# Reading the Interface of an S-Layer Homology Domain Binder

The target is the S-layer homology domain-containing protein from Paenibacillus.

Target sequence: MLVRAFDLRDDGTPLNWNDVKETDWHYTVIAAAKQAGLVQGTGKDRFEPNRPITRQEMAVMAAKALGAFTSTPAAANAESVLVRFKDREAIASYAAKAVAMLAQAGIVKGTGSGLFYPKGEGNRAQAAVIDWNIVQKKE

Starting binder sequence: MSREKFSRRERRALLAVVNEAGAELRRQMRESGRALSDSETEAVVRRIWEKHAPFVPPEYLAGYIEANEAFVAFLSGQ

Folding the sequences together gives this model.
Amino acid sequence: MLVRAFDLRDDGTPLNWNDVKETDWHYTVIAAAKQAGLVQGTGKDRFEPNRPITRQEMAVMAAKALGAFTSTPAAANAESVLVRFKDREAIASYAAKAVAMLAQAGIVKGTGSGLFYPKGEGNRAQAAVIDWNIVQKKE
Amino acid sequence: MSREKFSRRERRALLAVVNEAGAELRRQMRESGRALSDSETEAVVRRIWEKHAPFVPPEYLAGYIEANEAFVAFLSGQ
Repeated sequence: MLVRAFDLRDDGTPLNWNDVKETDWHYTVIAAAKQAGLVQGTGKDRFEPNRPITRQEMAVMAAKALGAFTSTPAAANAESVLVRFKDREAIASYAAKAVAMLAQAGIVKGTGSGLFYPKGEGNRAQAAVIDWNIVQKKE
Repeated sequence: MSREKFSRRERRALLAVVNEAGAELRRQMRESGRALSDSETEAVVRRIWEKHAPFVPPEYLAGYIEANEAFVAFLSGQ
């Protein structure tokens, strides 16, 4: 509901992140995500679109977006949900509730080997695409 | 005298690619019960790009392909 209701504003207002250029492939999705409140800068007018982040950091961003923009419930017992992942002890304590929320909702699945892979890498621009996609409802 | 900045129409087309590709990738993974390969993901993104954004320079397509591969990996744990 909420995310599908907003439109990308084309009023000439700059994104106000000086490291996200209008000519970059990720500009449009990062602008949409900022307008929706799904992503935040890193301070000093920067977003750091190419900065590496881990899969568990992406999970924290995704869980925050889902909590703010959908009716996805928090896991009542994160530890019990995380038992499904053989590498659950590698999941940092700061990410445990987020990973559990996403797993309980069926948004992230373990691999065929049962791994979450908390230190897998992407970048912040990809995280913006991920957050944008997971809060959308396509019916 | 053109510049490589996107018009309002081009930005809407690129968002349509993001939205439709994400939905289609989710649908295919749900129906198959497995993660899509990188080549399957690329095929989906290219098809949707041609539908909504054929007028946008193809240099930007590689970024969208990589982002959607990251999305598939995020959902599937790979």

Every structure and every outcome below is computed by a structure prediction model, and none has been tested in an experiment.

## The binder's C-terminal tail and first helix

The starting design is the first parent. What happens if its last residue, in the loop after the third helix, loses its side chain through the mutation Gln78Gly?

Prediction: no real change, so the parent stays. Gln78 only grazes the target's Thr111, and Gly78 makes similarly faint contact with the target's Arg55 and Thr111. A side chain that does so little probably has little to lose.

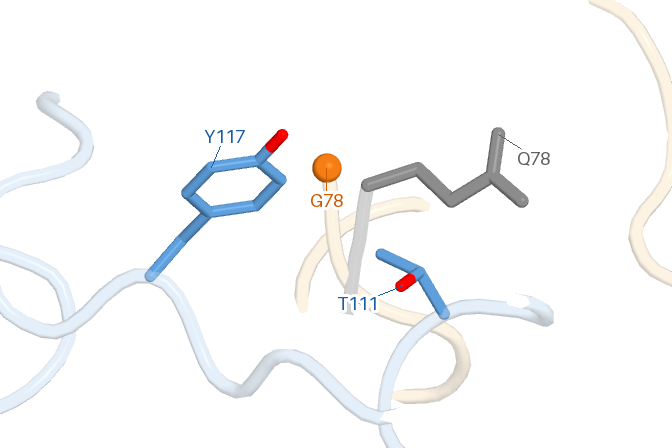
Close-up of Gln78Gly, with the old side chain in gray, the new one in orange and the target's Thr111 and Tyr117 in blue. Throughout, dashed lines are the polar contacts of just the one model drawn; the description keeps to bonds found in a majority of the models.

Now consider the binder's first helix. What does the mutation Asn19Thr do, exchanging one polar side chain for a smaller one?

Prediction: a predicted gain, and this candidate becomes the parent. Asn19 hydrogen-bonds to the target's Trp132. Thr19 keeps that bond and also packs against the target's Leu2 and Gln136. Elsewhere, binder Arg11 loses its salt bridge with the target's Asp10. The added packing may outweigh that loss, since threonine offers both a methyl group and a hydroxyl.

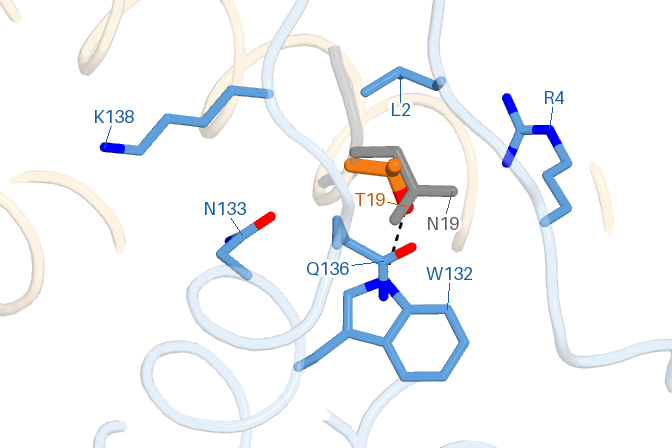
Close-up of Asn19Thr, with the target's Leu2, Arg4, Trp132, Asn133, Gln136 and Lys138.

Two turns earlier on the same helix sits Arg11. Is a flexible, uncharged side chain any better there, as in Arg11Met?

Prediction: the modelled interaction is about as strong as before, and the parent is kept. Arg11 lightly meets the target's Leu8, Asp11 and Thr28, whereas Met11 packs on Leu8, Tyr27 and Thr28. Binder Tyr64 also gains a hydrogen bond to the backbone of the target's Trp25. Perhaps the nonpolar contact gained is offset by the positive charge given up near Asp11.

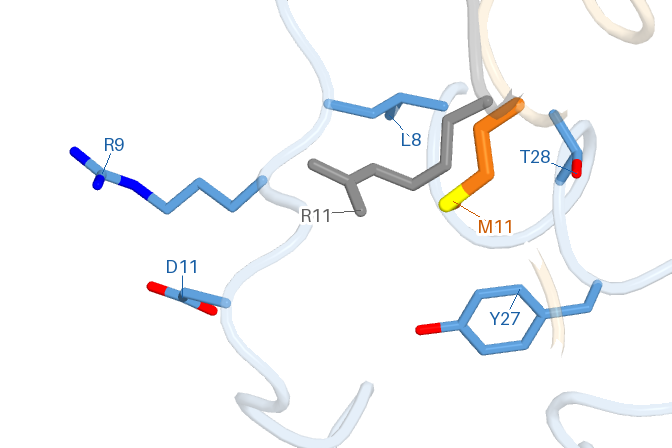
Close-up of Arg11Met, with the target's Leu8, Arg9, Asp11, Tyr27 and Thr28.

## The binder's third helix, facing Arg55 and Ile130

How does the third helix respond to three mutations at once: Phe71Met, Ala73Gly and Phe74Val?

Prediction: a large predicted loss, so the parent stands. Met71 still packs on the target's Ile130 and Asn133, and Gly73 gains a backbone hydrogen bond to Arg55. Phe74 packs on Met58, Ala59, Ala62, Leu102, Val108 and Ile130, but Val74 reaches only Ile130. That lost packing may matter, though this candidate cannot separate the three mutations. New contacts from binder Arg11, Arg26 and Tyr64 do not rescue it.

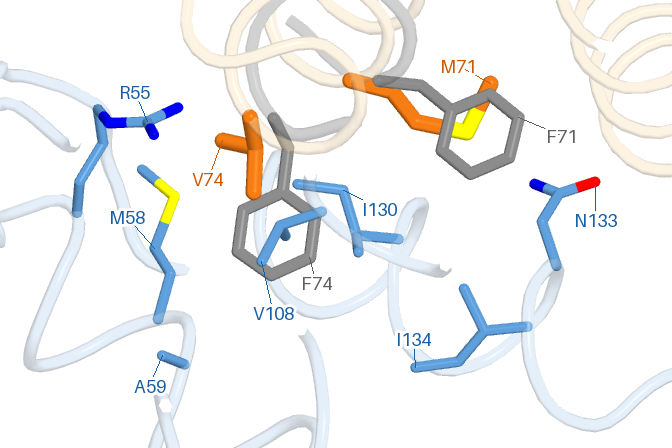
Close-up of Phe74Val and Phe71Met, with the target's Arg55, Met58, Ala59, Val108, Ile130, Asn133 and Ile134.

Could a larger branched side chain serve at that position? The next candidate carries Phe74Ile alone.

Prediction: it binds far more weakly, and the parent remains. Ile74 packs on the target's Arg55, Met58 and Ile130, but loses Ala59, Ala62, Leu102 and Val108, along with the backbone hydrogen bond to Arg55. Isoleucine is nonpolar too, so the likely shortfall is the size and flat face of the aromatic ring.

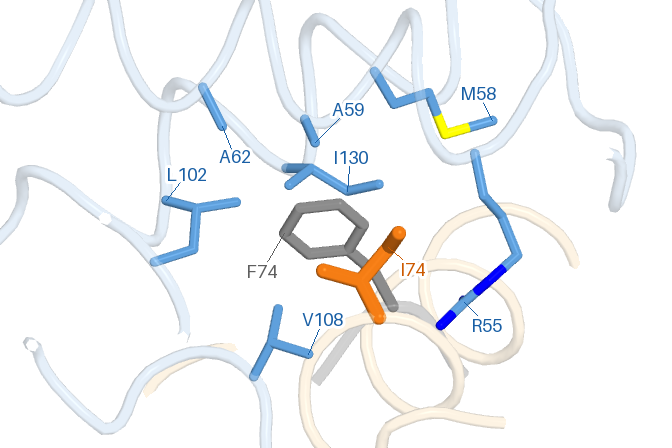
Close-up of Phe74Ile, with the target's Arg55, Met58, Ala59, Ala62, Leu102, Val108 and Ile130.

## Both helices, from Trp132 to Ile130

Return to position 19, now threonine in the parent. Would a bulkier, wholly nonpolar side chain, Thr19Leu, suit the neighborhood of the target's Trp132?

Prediction: this is a poorer predicted binder, by a plain margin, and is not carried forward. Leu19 packs on Trp132 and Gln136 but loses the hydrogen bond to Trp132 and the contact with Leu2. Leucine's side chain cannot hydrogen-bond, which plausibly explains the loss despite new contacts from binder Arg11 and Val18.

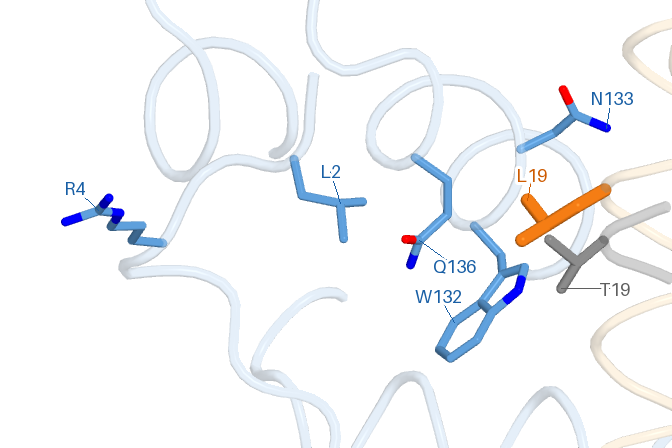
Close-up of Thr19Leu, with the target's Leu2, Arg4, Trp132, Asn133 and Gln136.

What if both helices change together, with Arg26Tyr on the first and Phe71Thr and Ala73Asp on the third?

Prediction: the modelled interaction gets much weaker, leaving the parent in place. Arg26 hydrogen-bonds to the backbone of the target's Asn133; Tyr26 holds no lasting contact. Phe71 packs on Ile130 and Asn133, while Thr71 merely brushes Val129 and Ile130. Asp73 gains a backbone hydrogen bond to Arg55, but binder Tyr60 loses its grip on Thr23, Asp24 and Trp25. Smaller, polar threonine probably covers Ile130 less well, yet the mutations' shares remain unknown.

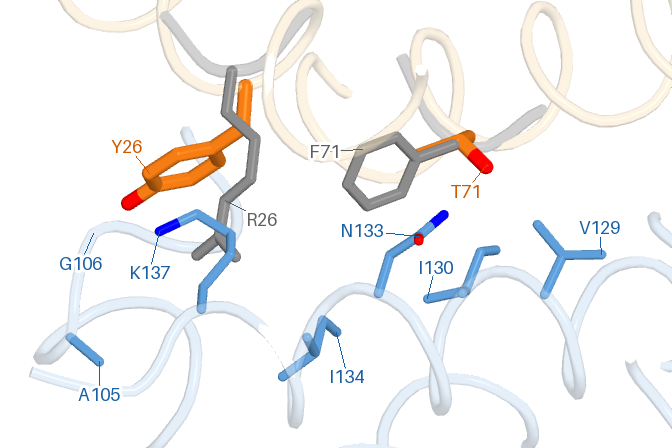
Close-up of Arg26Tyr and Phe71Thr, with the target's Ala105, Gly106, Val129, Ile130, Asn133, Ile134 and Lys137.

Another three-part candidate combines Leu14Gly and Val18Ile on the first helix with Phe71His on the third. Does it fare differently from the parent?

Prediction: yes, it shows a plain predicted loss, and the parent is retained. Leu14 packs on the target's Thr28, which Gly14 scarcely reaches. Ile18 gains packing on Val29 and Val129, and His71 still covers Ile130 and Asn133. Binder Arg26 loses its hydrogen bond to the backbone of Asn133. Removing leucine's nonpolar side chain may contribute, but the mutations are not isolated.

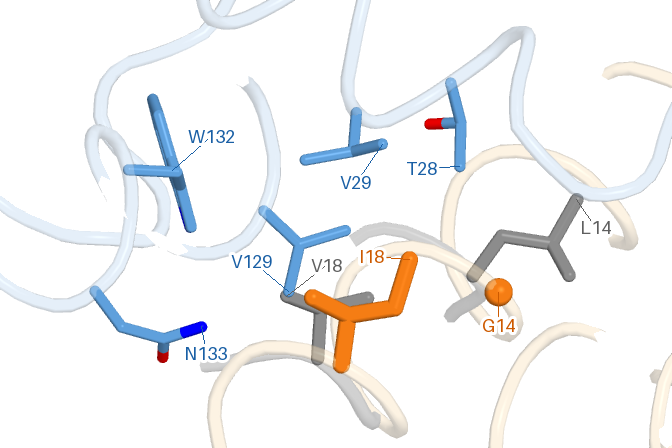
Close-up of Val18Ile and Leu14Gly, with the target's Thr28, Val29, Val129, Trp132 and Asn133.

One mutation from an earlier trio can be examined by itself. What does Phe74Val do alone?

Prediction: it alone brings a large predicted loss, so the parent does not change. Val74 keeps only Ile130 from the wide set of target residues that Phe74 covers, and the backbone hydrogen bond to Arg55 disappears. Binder Leu75 also loses its backbone pairing with Lys109. Valine is probably too small to fill the space.

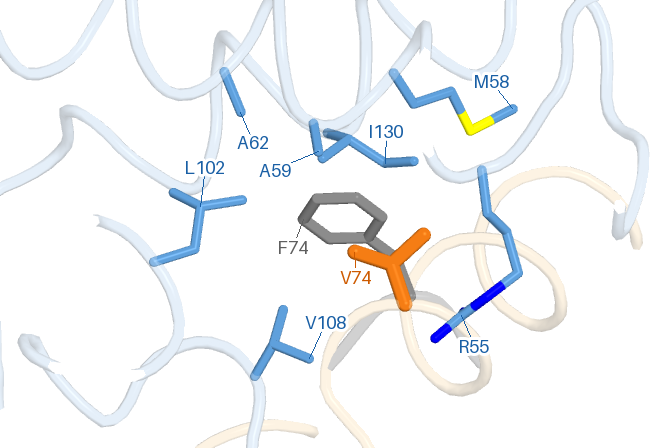
Close-up of Phe74Val, with the target's Arg55, Met58, Ala59, Ala62, Leu102, Val108 and Ile130.

## The binder's N-terminal loop and third helix

Ahead of the first helix, Phe6 lies in a loop. What follows from replacing its ring with a smaller nonpolar side chain, Phe6Leu?

Prediction: the candidate is predicted to bind more tightly and becomes the parent. Phe6 only skims the target's Glu22 and Thr28, while Leu6 makes a hydrogen bond to Glu22 through its own backbone. Binder Arg11 gains a salt bridge with Glu22, though Thr19 loses its packing on Gln136 and Tyr60 its bond to the backbone of Thr23. The opposite charges of Arg11 and Glu22 may help; leucine's side chain itself shows no clear new contact.

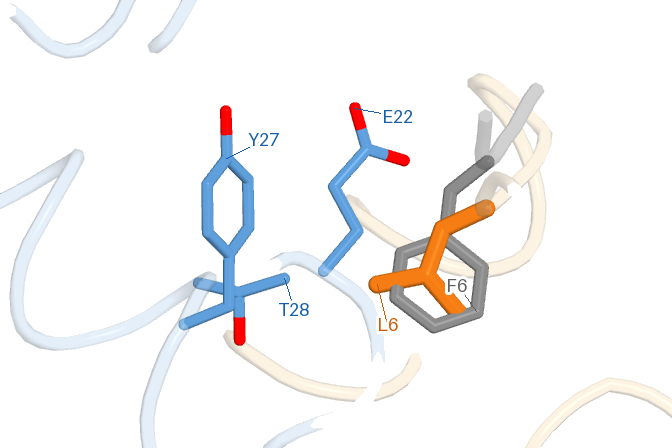
Close-up of Phe6Leu, with the target's Glu22, Tyr27 and Thr28.

Methionine is long, flexible and nonpolar. Can it stand in at position 74 when Phe74Met is joined by Arg3Gly in the loop and Glu66Leu on the third helix?

Prediction: a large predicted loss, and the parent holds. Met74 packs on the target's Met58, Val108 and Ile130 but gives up Arg55, Ala59, Ala62 and Leu102. Positions 3 and 66 touch the target only faintly before and after. Binder Leu6 also loses its backbone bond to Glu22. Losing the aromatic ring is a likely contributor, though the trio is tested only together.

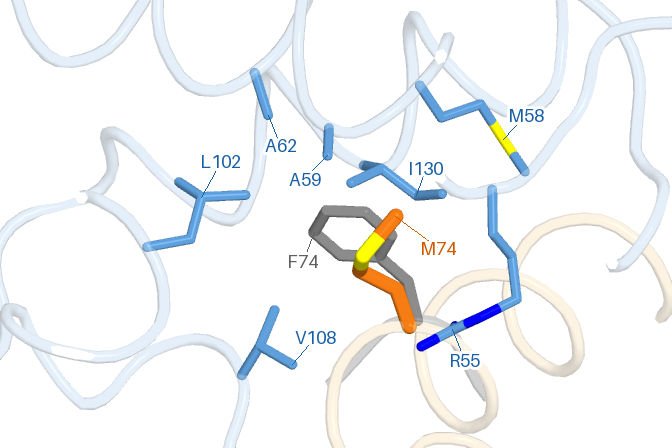
Close-up of Phe74Met, with the target's Arg55, Met58, Ala59, Ala62, Leu102, Val108 and Ile130.

At the start of the interface on the third helix, how much does a single hydroxyl matter? Tyr60Phe removes it.

Prediction: the computed outcome is level with the parent, which stays. Tyr60 hydrogen-bonds to the backbone of the target's Glu22, and Phe60 cannot. Both pack on Thr23, Asp24 and Trp25. The retained aromatic packing probably compensates for much of the missing bond.

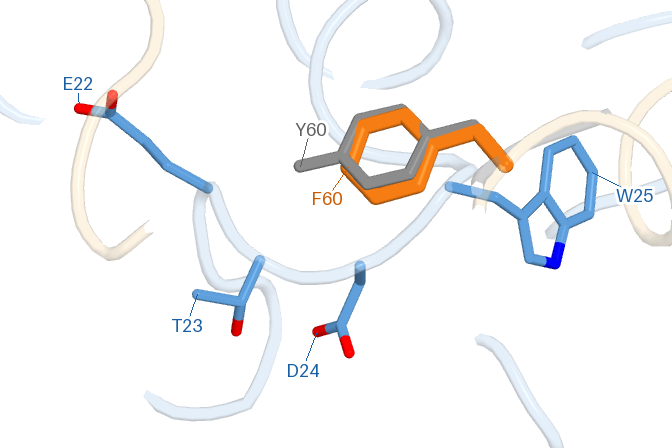
Close-up of Tyr60Phe, with the target's Glu22, Thr23, Asp24 and Trp25.

## Charged edges, helix faces and chain ends

Near the end of the first helix, Arg30 has no lasting contact with the target. Does reversing its charge with Arg30Glu help?

Prediction: neither gain nor loss, so the parent is unchanged. Glu30 forms a salt bridge with the target's Lys138, as opposite charges can. The match with the parent suggests that this added pair contributes little here.

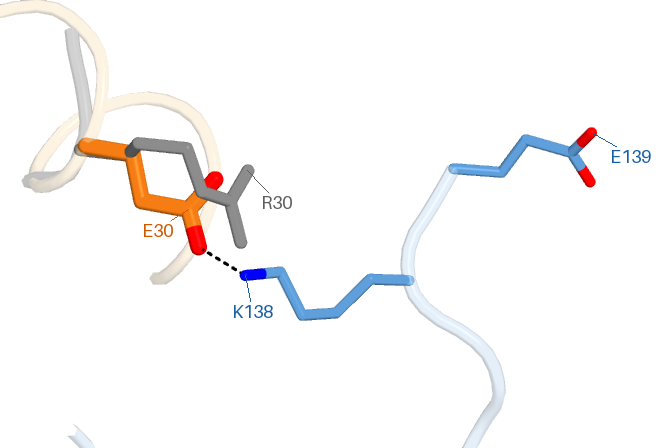
Close-up of Arg30Glu, with the target's Lys138 and Glu139.

And the opposite reversal, Glu4Arg, in the N-terminal loop?

Prediction: again the candidate equals the parent and is not carried forward. Glu4 has slight contact with the target's Glu22 and Thr23; Arg4 has none that lasts. Binder Arg8 loses packing on Asp10 and Arg11 loses its salt bridge with Glu22, while Val18 gains packing on Val29. The contacts do not clearly explain why these losses cost so little.

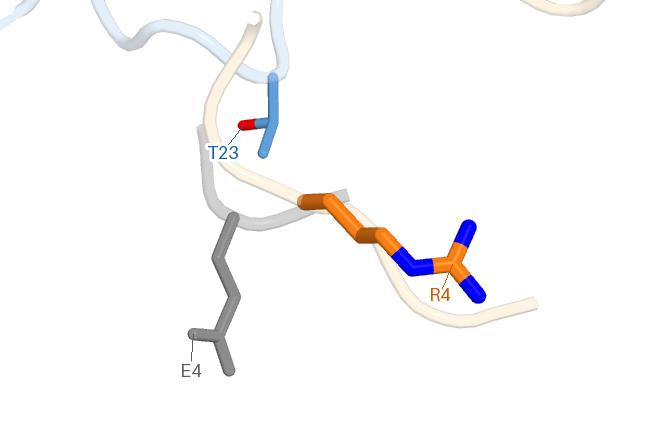
Close-up of Glu4Arg, with the target's Thr23.

What do three side-chain swaps across two helices achieve: Leu15Ile on the first, with Ala70Met and Ala73Arg on the third?

Prediction: no meaningful difference, and the parent continues. Ile15 keeps Ala32 and Trp132 and adds Val29. Met70 keeps Gln126 and adds Met58, while Arg73, like Ala73, barely meets Arg55. The extra nonpolar contacts may be too modest to matter, or may be offset within the group.

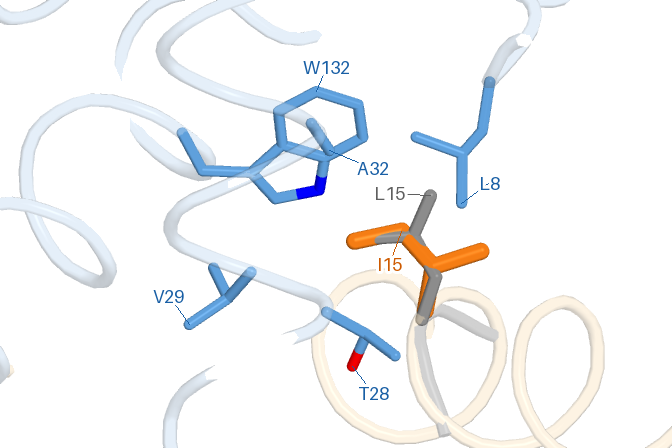
Close-up of Leu15Ile, with the target's Leu8, Thr28, Val29, Ala32 and Trp132.

Finally, Tyr60Phe returns alongside a mutation near each chain end, Met1Gln and Gly77Pro. Does the company change the result?

Prediction: this candidate is a better predicted binder and replaces the parent. Residue 1 has no steady target contact in either form. Phe60 again keeps its packing on Thr23, Asp24 and Trp25 without the hydrogen bond. Pro77 packs on the target's Arg55, Gly110 and Thr111, which Gly77 at most grazes, and binder Arg11 gains packing on Asp10. Proline's larger nonpolar surface may help, but the gain belongs to the group: only Tyr60Phe has been tried alone, where it made no difference.

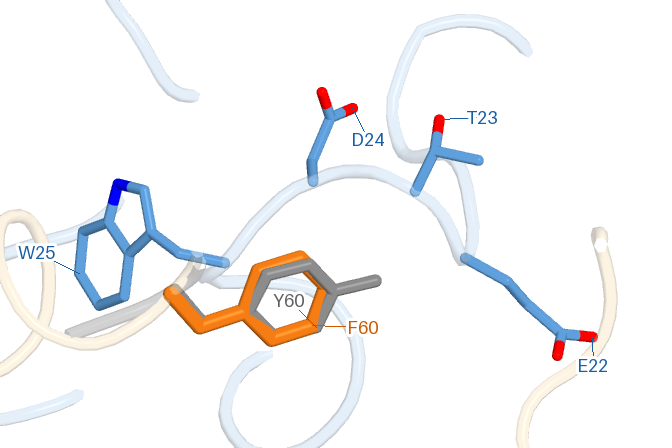
Close-up of Tyr60Phe, with the target's Glu22, Thr23, Asp24 and Trp25.

That last candidate is the overall best, with a large predicted gain over the starting design. It carries Met1Gln, Phe6Leu, Asn19Thr, Tyr60Phe and Gly77Pro.

Final binder sequence: QSREKLSRRERRALLAVVTEAGAELRRQMRESGRALSDSETEAVVRRIWEKHAPFVPPEFLAGYIEANEAFVAFLSPQ

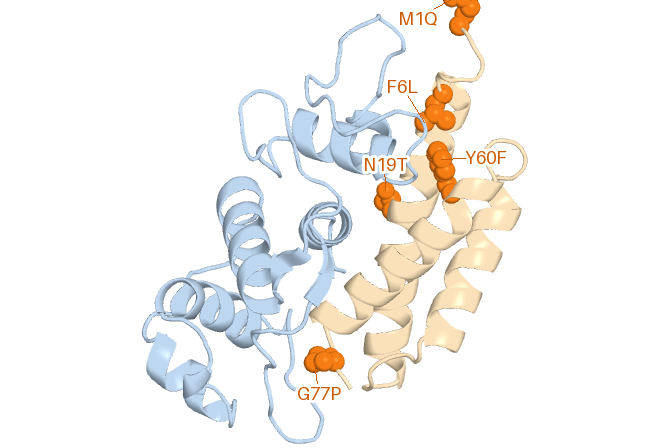
The whole final complex, with the target in pale blue, the binder in pale orange and the side chains that differ from the start as orange spheres.

## What this target wants from a binder

The predictions most clearly favor phenylalanine at binder position 74, where it packs among the target's Arg55, Met58, Ala59, Ala62, Leu102, Val108 and Ile130. Valine and isoleucine each bring a large loss alone; methionine does so in company. Avoid trading this aromatic ring for an aliphatic side chain.

At position 19, beside Trp132, the predictions favor a small polar side chain: threonine does better than asparagine, and leucine does worse than threonine. At position 6, leucine is preferred to phenylalanine, perhaps through the surrounding contacts with Glu22. Position 60 needs an aromatic ring against Trp25 in the versions tried, but the hydroxyl seems dispensable.

Other lessons are softer. Phe71 covers Ile130 and Asn133, and Leu14 meets Thr28; changes there accompany losses only in mixed candidates, so keeping both is cautious rather than proven. Pro77 is worth keeping as part of a favorable group. At the edges, new charge pairs deserve modest hopes: the salt bridge from Glu30 to Lys138 brings no predicted gain.